The target is a phage integrase SAM-like domain-containing protein from Lysinibacillus.

Target sequence: MTLHDYLDFWMKEYVDLKLEPNTYYNYESTIRNHIAPHLGKYKVKSLTPHVTQQFINLKTREGYARQSLSIIIGILSKALNHAVYPYKYIKENPIHYVELMKDKKRKPTREELKIQPKDI

Starting binder: GLSKQEKYEIGEDLFMEVLNLYNSKGAPSKNPRADDIADYFDDAFIDFLKDPDKFEEFEEEAEEFLEFLQ

A model of the two together, with the target as the first chain:
């Protein structure tokens, strides 16, 4: 079973039945445009943490913003979690080991972002 | 408590709901802090995926980001 075949199954058995139509269309578009072209021919069992990390790095090098990468990660994570349970096609979800590329610019600290006058 | 599987199901649903809200508002282009806050939220989600015991920490980041988006 390839990832493409699994995602078609998952879209039909879960997303179409359980989630709203706008969510279905957004997931379908993301799978078709971003996931399937690069990962679709892999067997689901062949999706290692290494393969999934290479895919994320590729999308990063293509210039996609971190938020766009996070959407792709979220969809893959949800689909592959179901592949672990209840579908039992794989033993663990490889996307749970992915790293997002850190921006080399100085980021504000958590404290700098949480400055709100109403908090203590 | 929640089981590991329950934490993943709830946490991943929460993540996608918050991101859909963020994208629907067009927020990335309007506020220079939005990208930094979104990055912390994304980092919290990735940390939670690696360790489901960080579920409560991730929920807190999601609540902060939702508050920012309002």
């Amino acid at each position: 079973m390839t990832l493409h075949d699994y995602l078609d199954f998952w879209m039909k058995e879960y997303v179409d039945l359980k989630l709203e139509p706008n969510t279905y269309y957004n997931y379908e578009s993301t799978i078709r445009n971003h996931i399937a072209p690069h990962l679709g021919k892999y067997k689901v069992k062949s999706l290692t943490p290494h393969v999934t990390q290479q895919f994320i790095n590729l999308k990063t090098r293509e210039g996609y913003a971190r938020q766009s990468l996070s959407i792709i990660i979220g969809i893959l994570s949800k689909a592959l979690n179901h592949a672990v349970y209840p579908y039992k096609y794989i033993k663990e979800n490889p996307i749970h080991y992915v790293e997002l590329m850190k921006d080399k610019k100085r980021k504000p600290t958590r404290e700098e972002l949480k400055i709100q006058p109403k908090d203590i | 408590g929640l089981s590991k599987q329950e934490k993943y199901e709830i946490g991943e649903d929460l993540f996608m709901e918050v991101l859909n809200l963020y994208n629907s508002k067009g927020a990335p282009s309007k506020n220079p802090r939005a990208d930094d806050i979104a990055d912390y939220f994304d980092d919290a989600f990735i940390d939670f995926l690696k360790d489901p015991d960080k579920f409560e920490e991730f929920e807190e980041e999601a609540e902060e980001f939702l508050e920012f988006l309002q």

All structures and outcomes here are computed predictions rather than measurements, so real binding may differ.

The first trial makes the swaps L19V/I37L/E64L, and predicted binding is stronger. On the binder's third helix, E64 only grazed target K114, whereas L64 lies against target R110 and L113. Binder L37 also meets L113, as the isoleucine did, while the smaller V19 keeps target I71 but lets go of S70. Added hydrophobic cover around L113 is a plausible source of the gain, though no swap is tested alone. This design becomes the parent, the running best on which new swaps are made.

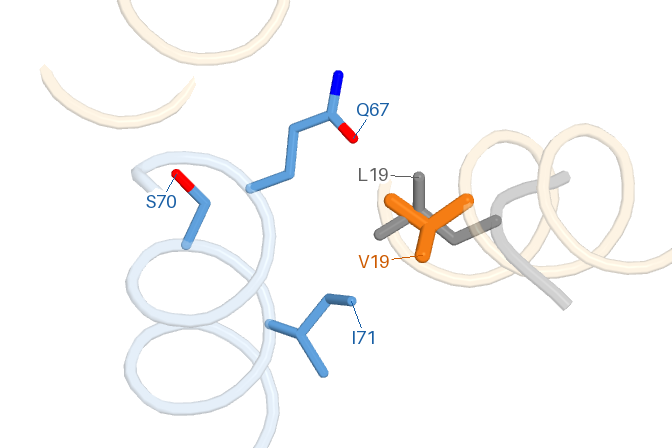
L19V beside target Q67, S70 and I71, with the old side chain in gray, the new one in orange and target residues in blue. These views use one predicted model apiece and draw its polar contacts as dashes; the text follows the consensus of the predictions, so the two can differ.

Next comes Y8F/D13R, which leaves predicted binding essentially unchanged. Without its hydroxyl, binder position 8 loses a hydrogen bond to target H96, and reversing the charge at 13 removes a salt bridge to target K78. These first-helix interactions seem dispensable, unless new contacts elsewhere make up for them. The parent stays.

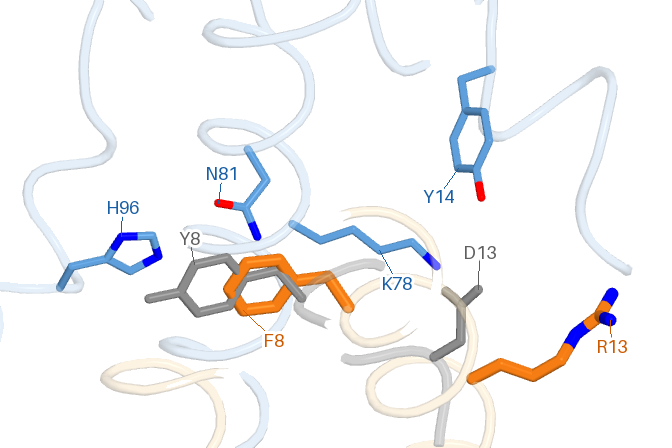
Y8F/D13R with target Y14, K78, N81 and H96.

D42F, on the second helix, is favored by the calculation. The aspartate sat against target Q67 and S70; the phenylalanine keeps both and also reaches I71. A ring probably suits this spot because it can cover nonpolar surface without the cost of stripping water from a charge. Binder Y22 and D39 also gain hydrogen bonds to target Q67. The swap is carried forward.

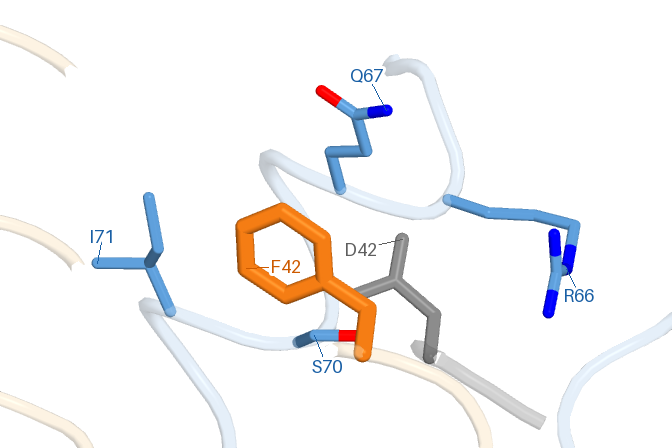
D42F with target R66, Q67, S70 and I71.

With K50Y, predicted binding is weaker. The binder's lysine formed a salt bridge with target E99, which a neutral tyrosine cannot replace. The binder settles into a different position, where the ring only brushes target Q53, I56, V98 and M101, and binder I46 comes away from target I73. Both the lost charge pair and the looser packing may contribute. K50 is retained.

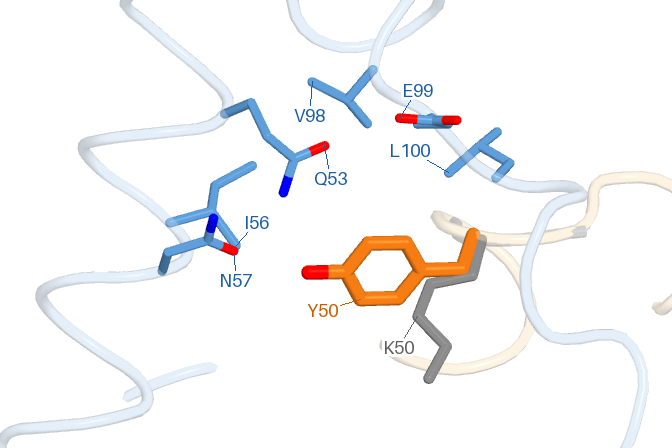
K50Y with target Q53, I56, N57, V98, E99 and L100, the old binder overlaid on the new pose.

The calculation strongly disfavors R33K/L37P/Y40K. In the parent, binder L37 rests on target L113, and Y40 lies along target K107, T109 and R110 while hydrogen bonding to the backbone of P108 and R110. None of the new residues holds a lasting contact, and the binder shifts. Proline may distort the second helix, and lysine is a poor chemical match for an already positive stretch of target. The set is dropped.

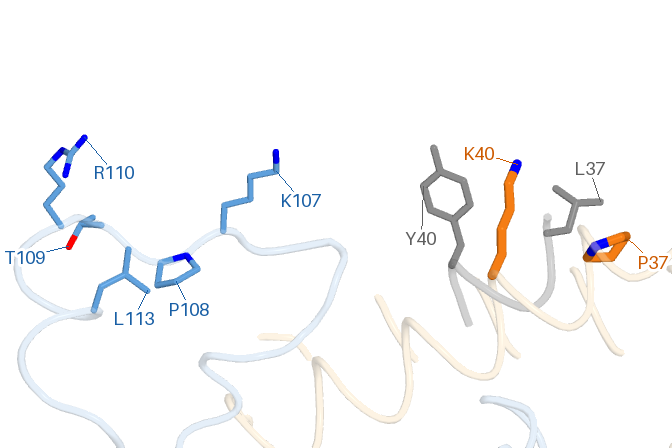
Y40K and L37P with target K107, P108, T109, R110 and L113.

E12F/R33I gives stronger predicted binding. Binder E12 made hydrogen bonds to target S77 and N81; in a shifted pose, F12 instead nestles against target Y27, G74, I75 and K78. Glycine has no side chain, so G74 plausibly leaves room for a ring on the helix surface. At binder position 33, an arginine that scarcely met the target gives way to an isoleucine in contact with target P108 and Q116. Either swap could be responsible, and both join the parent.

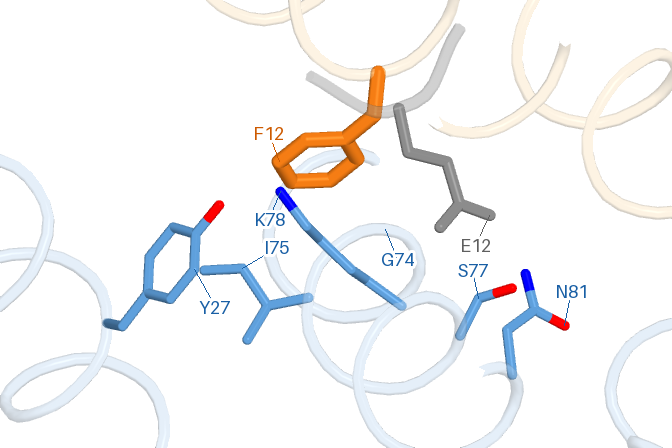
E12F with target Y27, G74, I75, S77, K78 and N81.

For F42I/L64K/L69K, predicted binding is much weaker. Binder I42 still touches target R66, Q67 and S70, so the clearer changes are on the third helix. K64 gives up leucine's packing with target R110 and L113 and brings a positive charge close to R110, while K69 loses the contact with target I120. Repulsion and lost hydrophobic cover are likely causes, although the pose moves and the missing ring may matter too. The parent is unchanged.

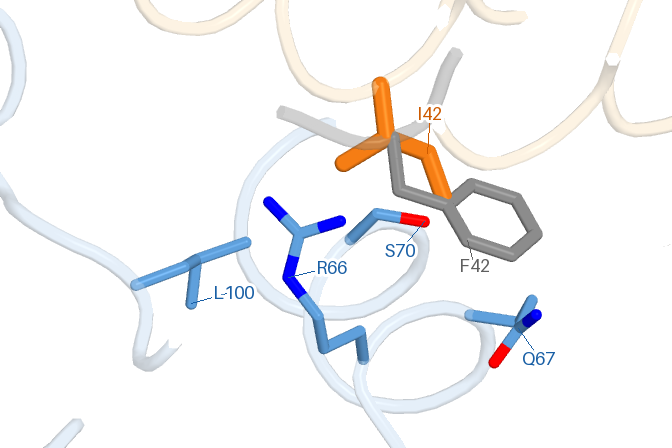
F42I with target R66, Q67, S70 and L100.

F15S/F42M/I46R is heavily disfavored and is discarded. The binder can no longer be placed reliably, so there are no new contacts to read. In the parent, binder F15, F42 and I46 converge on target S70 and between them cover R66, Q67, I71, I73 and L100. Putting a small polar residue and a charged one into this cluster probably undermines the center of the interface.

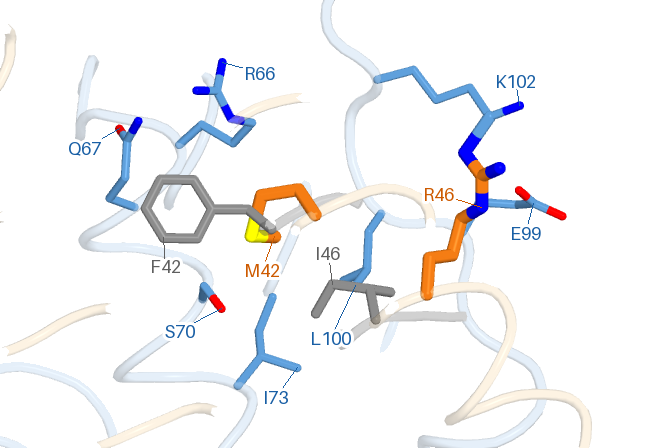
F42M and I46R with target R66, Q67, S70, I73, E99, L100 and K102.

The trial of D36Q/L37T/D43W yields far weaker predicted binding. Binder D36 and D43 formed salt bridges with target K105 and R66, respectively, and both disappear, while T37 hardly reaches target L113. The tryptophan does lie against target R66, K102, D103 and K104, but that apparently cannot offset the loss of acids and a leucine facing this largely basic region. None of the swaps is kept.

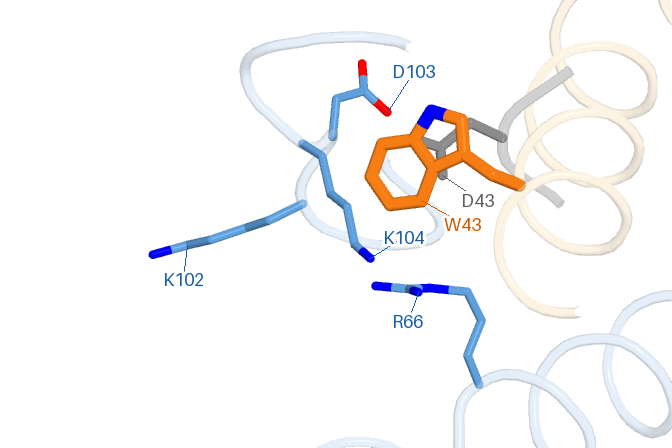
D43W with target R66, K102, D103 and K104.

D36E/Y40M/L49V is also strongly disfavored by the calculation. In the current parent, binder Y40 runs along target K105, R106 and K107 and hydrogen bonds to that loop's backbone; methionine touches target L113 instead. Binder E36 keeps its charge but not the salt bridge to target K105, and the shorter V49 loses leucine's snug contact with target I73 and S77. The pose shifts too, suggesting that reach and shape matter even when the chemistry is similar. The parent stands.

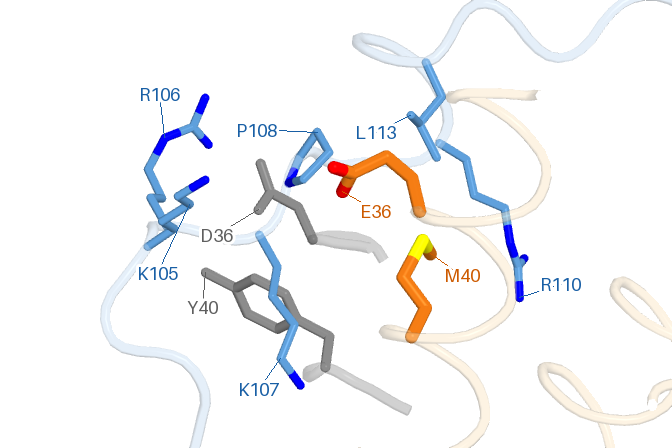
Y40M and D36E with target K105, R106, K107, P108, R110 and L113.

The single swap P32K makes predicted binding stronger. Neither residue, at the start of the binder's second helix, has a stable contact with the target, so direct contacts do not explain the result. Binder D39 does gain a salt bridge to target R66, which may reflect a subtle adjustment of the helix. K32 goes into the parent.

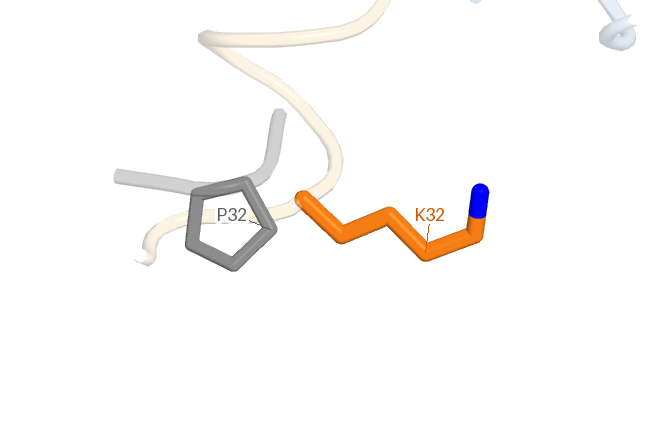
P32K, with no target residue near enough to be drawn.

F42D restores the starting residue at that position, and the calculation disfavors it. The aspartate still meets target R66 and S70 but loses Q67, as does binder Y22. This agrees with the earlier swap in the opposite direction: in both backgrounds, the site appears to prefer a broad nonpolar ring to a small acid, even with an arginine nearby. F42 stays.

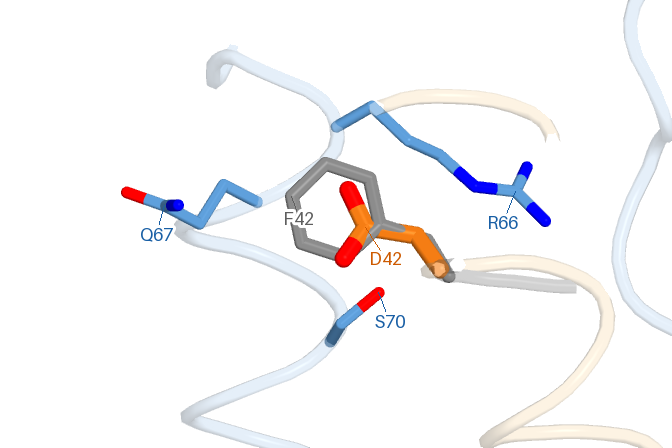
F42D with target R66, Q67 and S70.

Predicted binding is much weaker after K25W/D36W/Y40D. Binder position 25 loses its salt bridge to target D119 and its contact with I120. W36 finds target K107, P108 and L113 but gives up the charge pair with K105. Binder D40 makes no lasting contact despite the basic loop beside it, which suggests that opposite charge is no substitute for tyrosine's fit. These swaps are set aside.

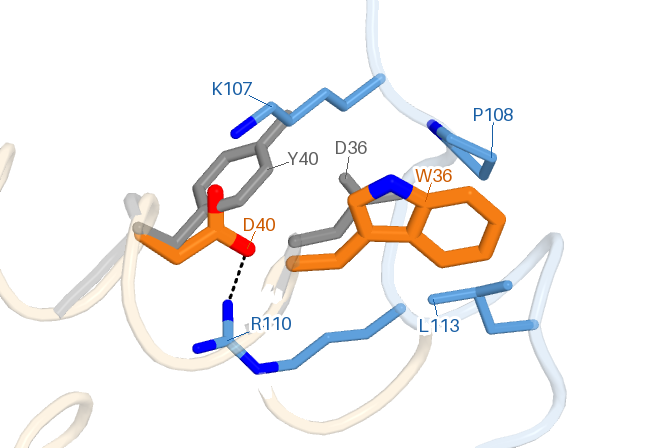
D36W and Y40D with target K107, P108, R110 and L113, the old binder overlaid on the new pose.

D13N/F15L/F45W is disfavored by the calculation. Binder position 13 is out of steady contact before and after. L15 keeps target S70 but loses I71, and W45 gains a hydrogen bond to the backbone of target S70 while leaving G74. The phenylalanines may simply fit this target helix better than a smaller and a larger replacement do, and the parent keeps them.

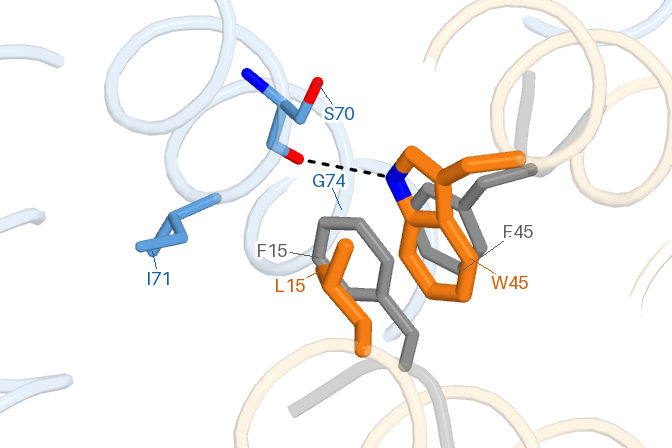
F45W and F15L with target S70, I71 and G74.

With N31S/Y40S, predicted binding becomes far weaker. Binder N31, in the loop before the second helix, loses its hydrogen bond to target Q116. S40 only skims target K107 and P108: it has a hydroxyl, but probably lacks the reach to make tyrosine's backbone hydrogen bonds. Every replacement of Y40 has accompanied a large predicted loss, though always alongside other swaps. The pair is not adopted.

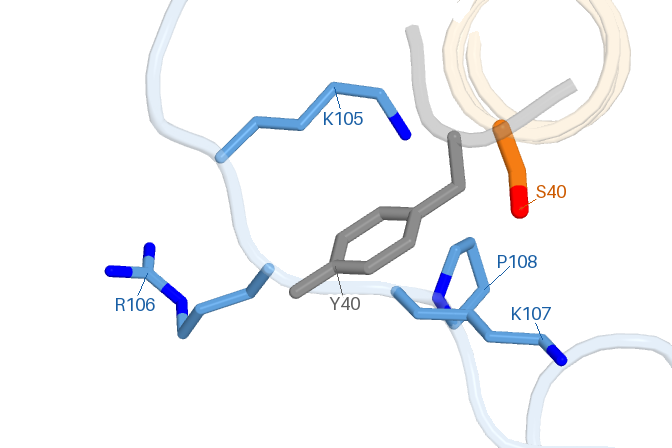
Y40S with target K105, R106, K107 and P108.

The swaps D13E/F15T/L49S are strongly disfavored, leaving the parent in place. No dependable arrangement of the complex emerges. Binder D13 had no steady partner, but F15 covered target S70 and I71, and L49 covered target I73 and S77. Making those two positions small and polar is the likelier cause, echoing the earlier trial that included F15S.

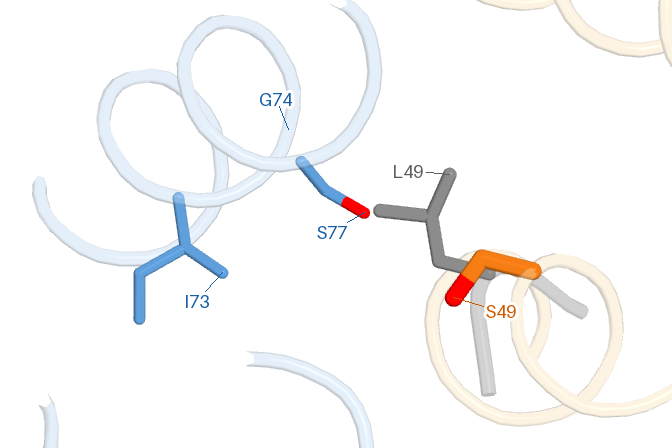
L49S with target I73, G74 and S77.

The best design overall is the parent established by P32K. It carries E12F/L19V/P32K/R33I/I37L/D42F/E64L, and its predicted binding is much stronger than that of the start, with a confidently modelled interface.

Final binder: GLSKQEKYEIGFDLFMEVVNLYNSKGAPSKNKIADDLADYFFDAFIDFLKDPDKFEEFEEEAELFLEFLQ

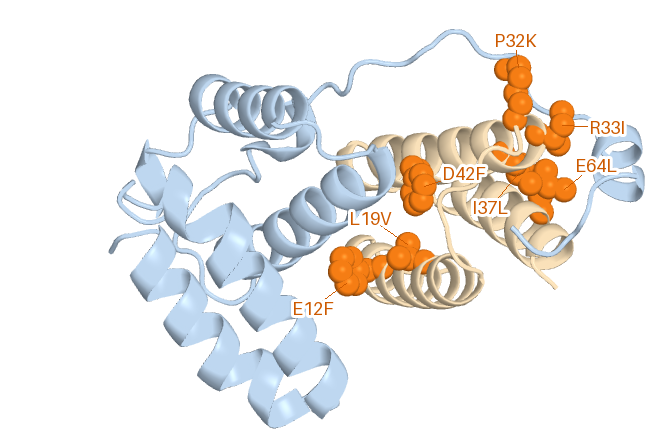
The whole final complex, with the target in pale blue, the binder in pale orange and side chains that differ from the start as orange spheres.

For this target, the predictions favor a hydrophobic face laid over the helix running through target R66 to K78. The binder supplies it with phenylalanines at 12, 15, 42 and 45 and the aliphatic side chains of I46 and L49. The evidence is cleanest for F42, which was tested alone in both directions; the others are inferred from combined swaps.

Along the target's basic loop, the predictions favor tyrosine at binder position 40 to reach the backbone, and acids at 36, 39, 43 and 47 to pair with target K102, K105 and nearby R66. Binder leucines at 37 and 64 cover target L113, and I33 meets target P108. Lysine is preferred to proline at binder position 32 and to tyrosine at 50.

The changes to avoid, by the same predictions, are small polar or charged residues in the hydrophobic face, positive charge beside target R110, proline within the second helix, and trading away Y40 or the acids around it, even for a bulky side chain that finds new contacts.